Tuning a minibinder against protein disulfide isomerase PDI3

The target is PDI3, a protein disulfide isomerase from Hexamita inflata. The site is made mostly of helices and loops near the end of the sequence shown, which may be a single domain of the protein.

Target sequence: MLFLQFSISALVDATHKFDEKIASSTYLFTLHCAPDCQFCDEMMDIMEDVADYFEDYEDELVIGHANCRIKPEICANHKITEHPTLLLWKGGRKVGEYRGPRNAIVVTEWLKVKVGLDQIKSDIKQEI

The starting design, an 88-residue minibinder: QLSYAYSNFFSFKEVSKFVEELLKKEGLLPKLKNKELDFDKFTEDVGKKLVDKYAKKRGIKKKEYKDVQELIKYKSMVYVILVQEELD

Folding the sequences together gives this model.
């Protein structure tokens, strides 16, 4: 079904109060960038699509970004040395890092497994 | 979402099970373990194989083949990424 209403972006700016936001019992997935990074512009567009997908899952997972130009201590304190860097947080801890292709569908499906909205049951590790 | 209409043809669980079985049957587990698996070629081939095998049974129209293959490819990538994370 096609919706004709304009939607407000679900992508959260996590730059301010970052440490409070990662401490939540709700998962937080963040893009860490500086504004002049070429790949960061591409990832921001991707993160907006990912955030739109998870809009109705805000009790489970929030999609955000953090501007290390505005708050350099976010990247310094968390030892984020490359941009873009994509991290999954819960309870104040890094619980995942996305290193896959820059593609909204792949990010979205990866997140669904990481936060328990989908499941992978594989014996591959035991057989290898 | 652009791919939402096609997401119901093959679930992540179905794609993951097919990928796992294919890795075993084709003897590709050593290449996966050694990080020698051609990620793009393998996942693209999974998309083609699943559409070839199930298109009629699942009512997939020829004009949809490319988009459905691509979605399967992406789900296959997620499976491989997640398995590699567990091996690291």
């Amino acid at each position: 079904m096609l919706f004709l209403q304009f939607s407000i972006s679900a992508l959260v700016d996590a730059t301010h109060k970052f440490d409070e936001k990662i401490a939540s019992s709700t998962y937080l997935f963040t893009l860490h960038c500086a504004p002049d990074c070429q790949f960061c512009d591409e990832m921001m567009d991707i993160m907006e699509d990912v955030a739109d997908y998870f809009e109705d899952y805000e009790d489970e997972l929030v999609i955000g970004h953090a501007n290390c130009r505005i708050k350099p201590e976010i990247c310094a304190n968390h030892k984020i040395t490359e941009h873009p860097t994509l991290l999954l947080w819960k309870g104040g801890r890094k619980v995942g890092e996305y290193r896959g292709p820059r593609n909204a569908i792949v990010v979205t499906e990866w997140l669904k497994v990481k936060v328990g909205l989908d499941q992978i049951k594989s014996d591959i590790k035991q057989e290898i | 979402q652009l791919s939402y209409a096609y997401s119901n043809f093959f679930s992540f669980k179905e794609v993951s099970k097919f990928v796992e079985e294919l890795l075993k049957k084709e003897g590709l587990l050593p290449k996966l373990k050694n990080k020698e698996l051609d990620f793009d070629k393998f996942t693209e081939d999974v998309g083609k194989k699943l559409v070839d095998k199930y298109a009629k049974k699942r009512g997939i129209k020829k004009k949809e083949y490319k988009d459905v293959q691509e979605l399967i490819k992406y789900k296959s990538m997620v499976y491989v990424i997640l398995v590699q994370e567990e091996l690291d």

Every structure and outcome here is a computed view of the interface, and none is a laboratory measurement. Each round makes substitutions in the working design, the best binder so far.

What does V78Q do, replacing a valine in the binder's fourth helix that rests against target V106, E109 and W110? The variant ranks far worse, and no reliable binding pose emerges. A longer, polar side chain probably fits this largely nonpolar spot poorly.

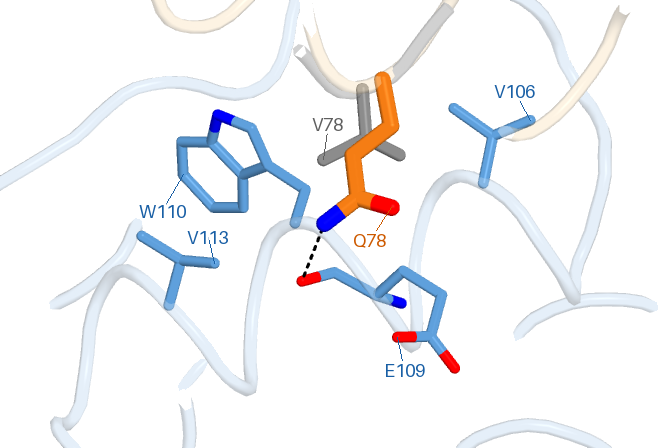
V78Q near target V106, E109, W110 and V113, with the old side chain gray, the new one orange and target residues blue. Each close-up shows one of several predicted models, with close polar atoms joined by dashes; a bond that most other predictions lack is treated as absent in the text.

What about Y54D with Y74N? Binder Y54 has no lasting target contact, while Y74 hydrogen-bonds to target N103 and touches I105 and V106. Predicted affinity is about the same, so the starting design stays. The pose shifts, and N74 keeps I105 and V106 without N103, suggesting that the hydrogen bond is dispensable.

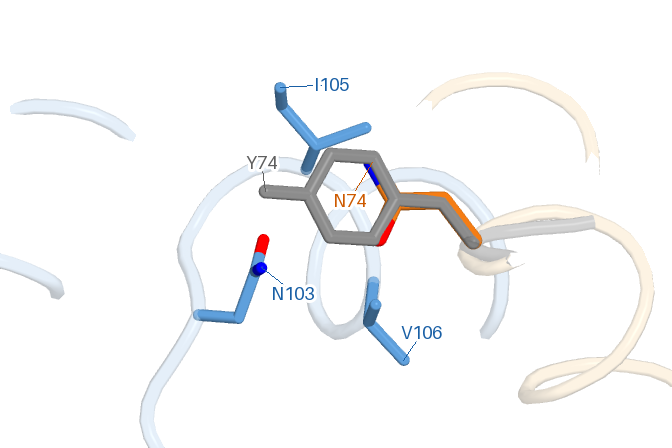
Y74N with target N103, I105 and V106, the old binder overlaid on the new pose.

How do L71F, Y79F and E86A fare, all in the fourth helix? Binder L71 grazes target I105, Y79 touches I120 and hydrogen-bonds to S122, and E86 just reaches K125. The trio is predicted to strengthen binding and becomes the working design. F71 and A86 sit more firmly against their partners, F79 keeps only I120, and binder L2 gains target D49 and Y53. Better nonpolar contact is a plausible cause, though no single substitution can take the credit.

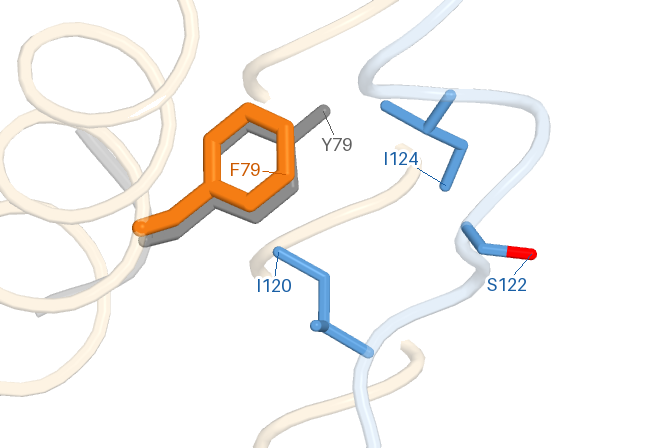
Y79F beside target I120, S122 and I124.

What happens with K13Y, F71W and L87M? Binder K13 lies near the like-charged target K121, F71 meets I105, and L87 meets I128. Predicted affinity decreases. Y13 only brushes K121, W71 leaves I105, and M87 skims target I124, while binder L2 and Y4 also lose contacts. These losses may outweigh any relief of charge repulsion.

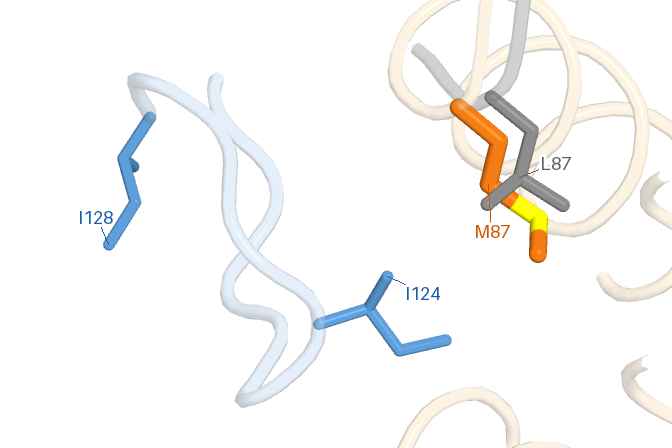
L87M with target I124 and I128.

What does Y4I do alone? This tyrosine in the binder's opening loop lies against target Y53 and E109 and hydrogen-bonds to the latter. The variant is predicted to bind more weakly. I4 finds no stable partner, and binder L2 slips off target Y53 and A104, so the tyrosine's ring and hydroxyl seem to help anchor the loop.

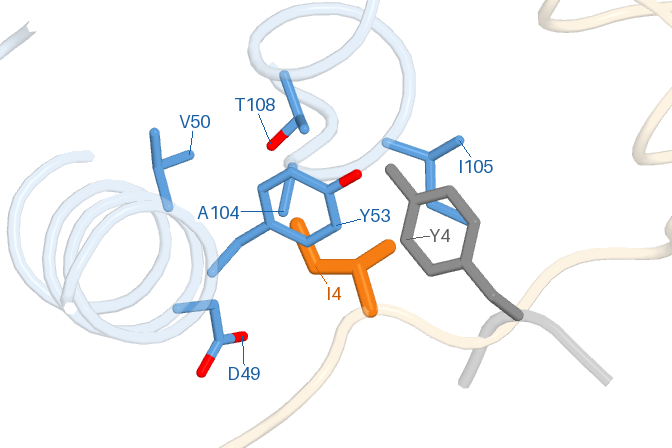
Y4I with target D49, V50, Y53, A104, I105 and T108, the old binder overlaid on the new pose.

And F71Q, which swaps the ring touching target I105 for an amide? It ranks far worse. Q71 makes no lasting contact, and binder Y4 loses target Y53 and E109. Since tryptophan also loses I105, the position appears to need both nonpolar character and a suitable size.

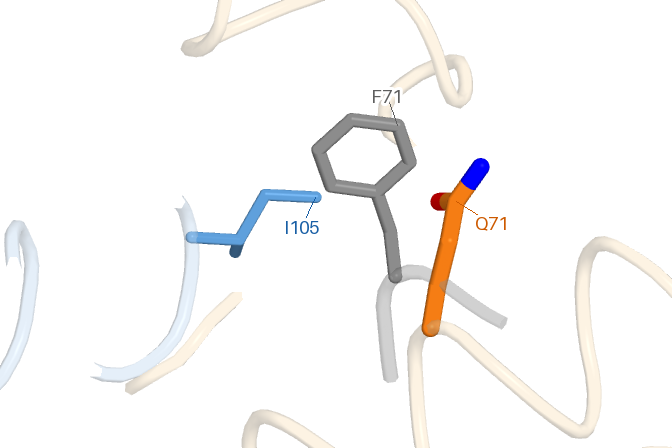
F71Q next to target I105.

What comes of combining Y4Q, F12H and V78N? Binder Y4 contacts target Y53 and E109, F12 in the first helix covers V113 and I120, and V78 meets V106, E109 and W110. Predicted affinity decreases sharply, with no dependable pose. Making all three more polar probably strips away hydrophobic contact, but their effects cannot be separated.

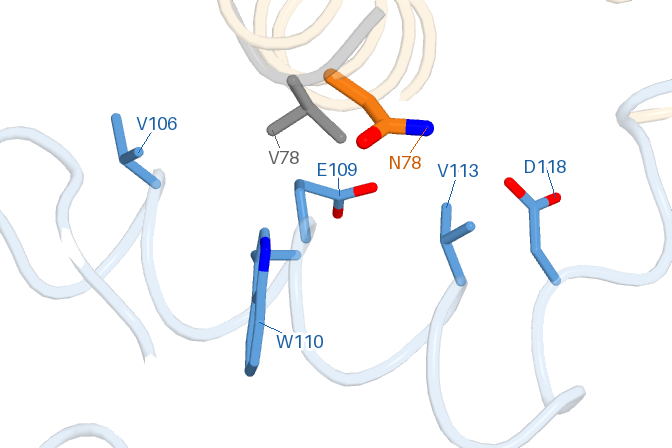
V78N with target V106, E109, W110, V113 and D118.

How about Y4L and Y74S, replacing the binder tyrosines that hydrogen-bond to target E109 and N103, respectively? This round ranks worse. L4 has no steady partner, S74 only skims target I105 and E109, and binder F39 and F71 lose their contacts. The leucine echoes the earlier isoleucine, and serine may be too small to fill the space at 74.

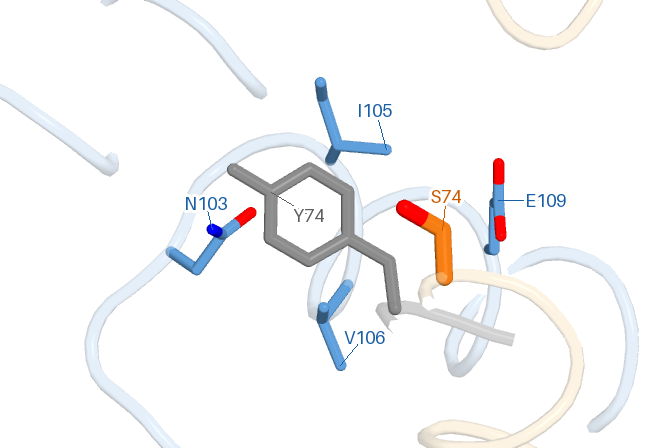
Y74S among target N103, I105, V106 and E109.

What follows from L2V, F39L and F71W? Binder L2 touches target D49, Y53 and A104, F39 in the third helix touches P101, and F71 touches I105. The set is predicted to weaken binding. None of the new residues holds a target contact. All remain hydrophobic, so reach and shape probably matter too.

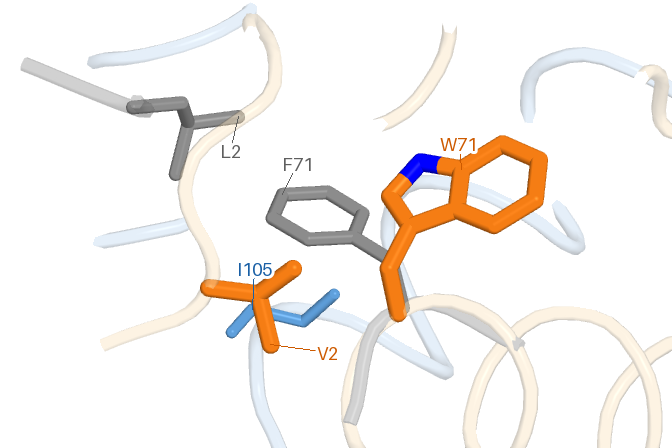
L2V and F71W with target I105, the old binder overlaid on the new pose.

What if two lightly engaged residues grow, through S3L and I81F? Binder S3 grazes target I105, and I81 grazes Y98, G100, P101, V106 and W110. The variant is predicted to bind much more weakly. L3 now presses on I105 and F81 on G100, P101 and V106, but binder L2 loses target D49 and A104, and F39 loses P101. The added bulk may displace these neighbors.

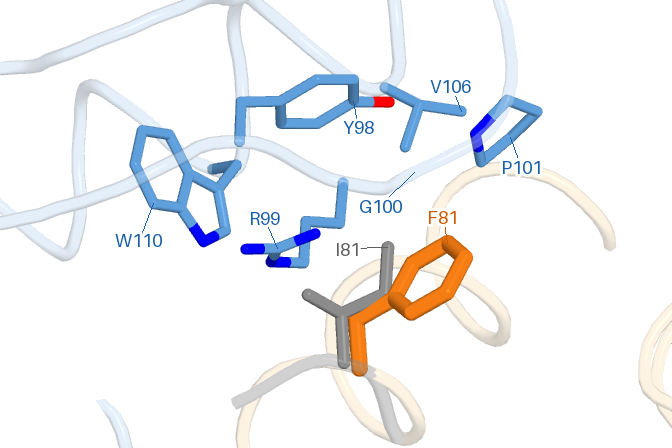
I81F with target Y98, R99, G100, P101, V106 and W110.

Does K13N, which removes the binder's positive charge near target K121, make a difference? The ranking hardly moves, and the working design keeps its lysine. N13 just reaches target Q119. Any repulsion here seems to cost little.

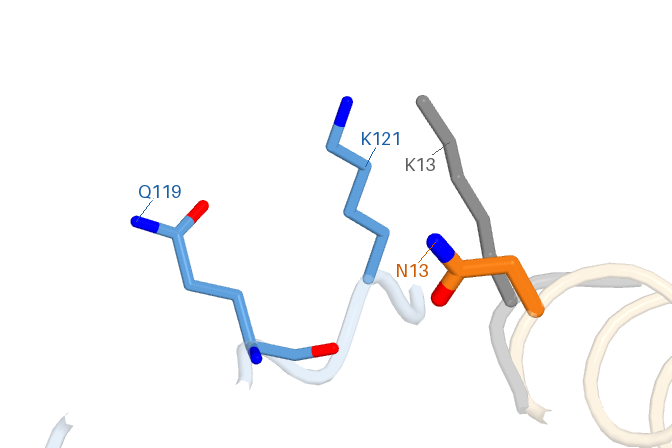
K13N near target Q119 and K121.

What about V78N with E85T? Binder V78 sits against target V106, E109 and W110, while E85 hydrogen-bonds to W110 and forms a salt bridge with K114. The pair ranks far worse and cannot be placed on the target with confidence. Another amide at 78 is a likely cause, although threonine also lacks the charge and reach of glutamate.

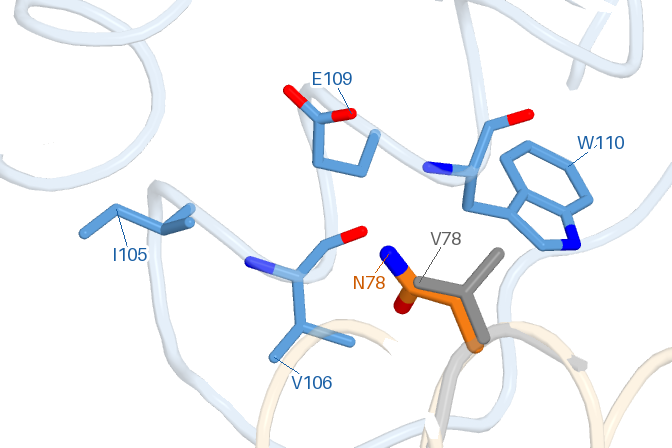
V78N with target I105, V106, E109 and W110, the variant overlaid on the earlier design's pose.

How does V78A fare, trimming that same valine beside target V106, E109 and W110? Predicted affinity increases, and the substitution is carried forward. A78 keeps V106 and E109 but gives up W110, while binder F12 and K75 gain contact with E109, K75 through a salt bridge. A smaller side chain that stays nonpolar may let its neighbors settle closer.

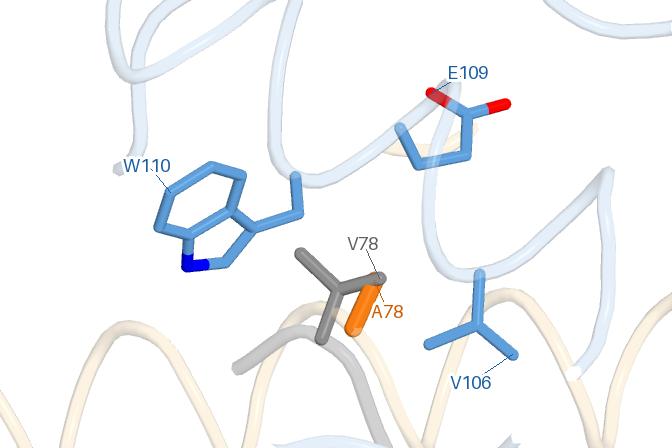
V78A facing target V106, E109 and W110.

What do F79Y and I81V do? Binder F79 rests on target I120, and I81 lightly touches the patch around G100 and P101. Predicted binding is essentially unchanged, so neither is kept. Y79 still meets I120 and V81 meets G100, suggesting that these conservative changes are tolerated.

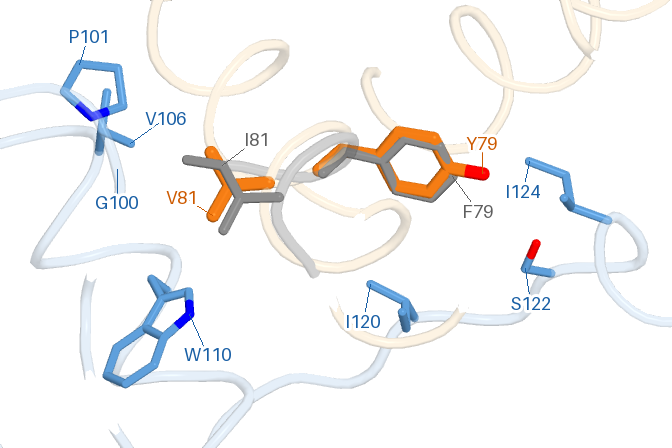
I81V and F79Y with target G100, P101, V106, W110, I120, S122 and I124.

What happens when L82K, E85W and L87N remodel the end of the fourth helix? Binder L82 nestles among target W110, V113, K114 and I120, E85 bonds to W110 and K114, and L87 touches K125. Predicted affinity decreases steeply, and no convincing pose remains. Placing a positive charge in a hydrophobic patch beside K114 while removing the salt bridge could explain it.

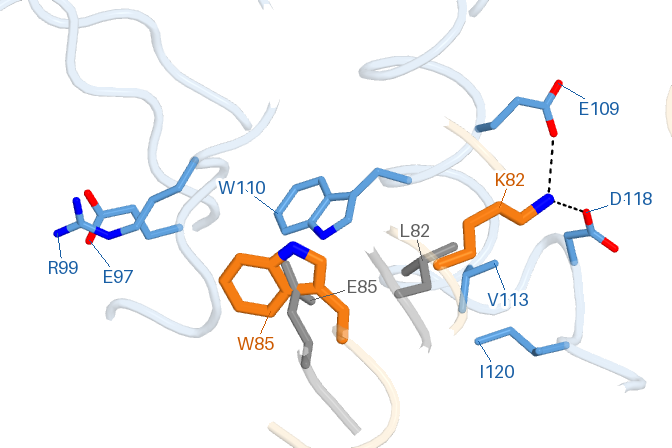
L82K and E85W with target E97, R99, E109, W110, V113, D118 and I120.

And Y4F, L82D and E85D? Binder Y4 now touches target Y53 and I105, while L82 and E85 both engage W110 and K114. This combination ranks far worse. In a shifted pose, F4 keeps its partners and adds target T108, D82 bonds to W110 and K114, and D85 pairs with R99. The new polar links apparently cannot replace leucine's hydrophobic contact, though this round does not isolate that change.

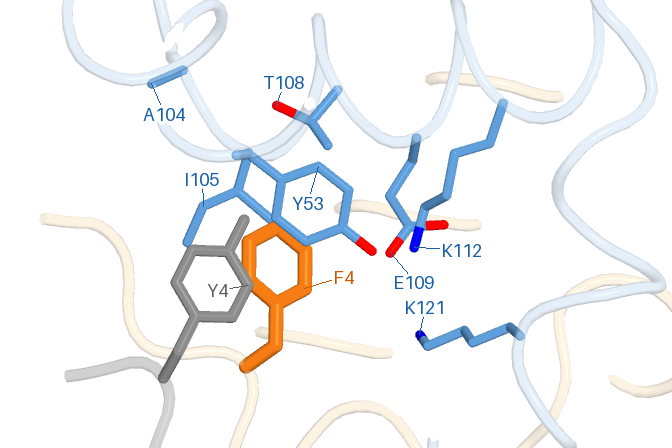
Y4F with target Y53, A104, I105, T108, E109, K112 and K121.

What is the effect of K75F with A86E? Binder K75 forms a salt bridge with target E109, and the backbone of A86 hydrogen-bonds to K125. The variant is predicted to bind more tightly and becomes the working design. F75 lies against target I105 and E109, E86 only brushes I120 and K125, and binder Y4 regains its hydrogen bond to E109. The ring may offer more than the salt bridge does, but neither substitution is tested alone.

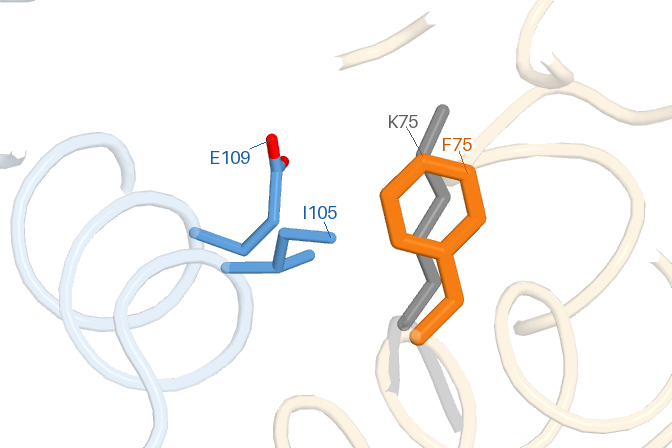
K75F beside target I105 and E109.

How do L29S, F75K and V83N fare together? Binder L29, in the second helix, touches target I124 and I128, F75 touches I105 and E109, and V83 touches I124. They are predicted to weaken binding greatly. The pose shifts, S29 and N83 lose contact, and K75 keeps only E109. Polar side chains probably make poor partners for these target isoleucines.

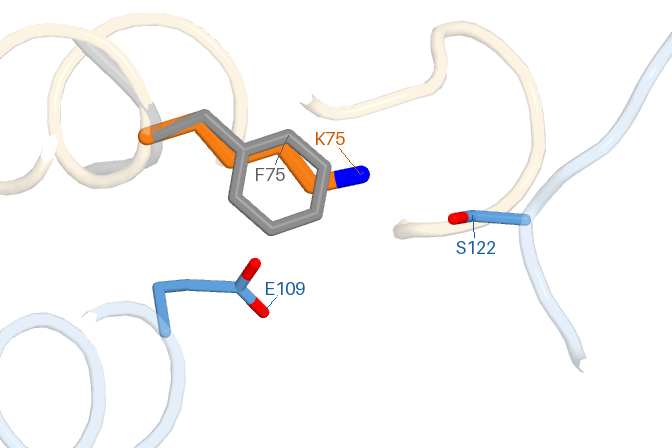
F75K with target E109 and S122, the old binder overlaid on the new pose.

The best design is therefore the one from the K75F and A86E round. It differs from the start by L71F, K75F, V78A and Y79F, with position 86 back at glutamate. It ranks far better than the start, and its interface is predicted with confidence.

Its sequence: QLSYAYSNFFSFKEVSKFVEELLKKEGLLPKLKNKELDFDKFTEDVGKKLVDKYAKKRGIKKKEYKDVQEFIKYFSMAFVILVQEELD

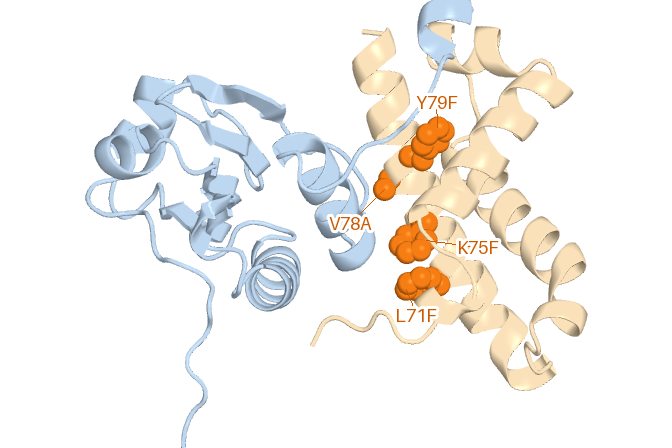
The final complex, with the target pale blue, the binder pale orange and side chains that differ from the start as orange spheres.

Against this target, the predictions favor a largely nonpolar face on the binder's fourth helix. That means phenylalanines at 71 and 75 against target I105, a small alanine at 78 against V106, an aromatic ring at 79 against I120, and leucine at 82 among W110, V113 and I120. Nearby, binder E85 supplies polar links to target W110 and K114.

Around that core, they favor keeping binder L2 and Y4 near target Y53, F12 against I120, F39 against P101, and L29, V83 and L87 over the patch formed by I124 and I128. They argue against amides at binder positions 71 and 78 and aliphatic replacements for Y4. On the less direct evidence of combined substitutions, they also argue against charge at 82, tryptophan at 71, extra bulk at 3 and 81, and polar residues at 29 and 83.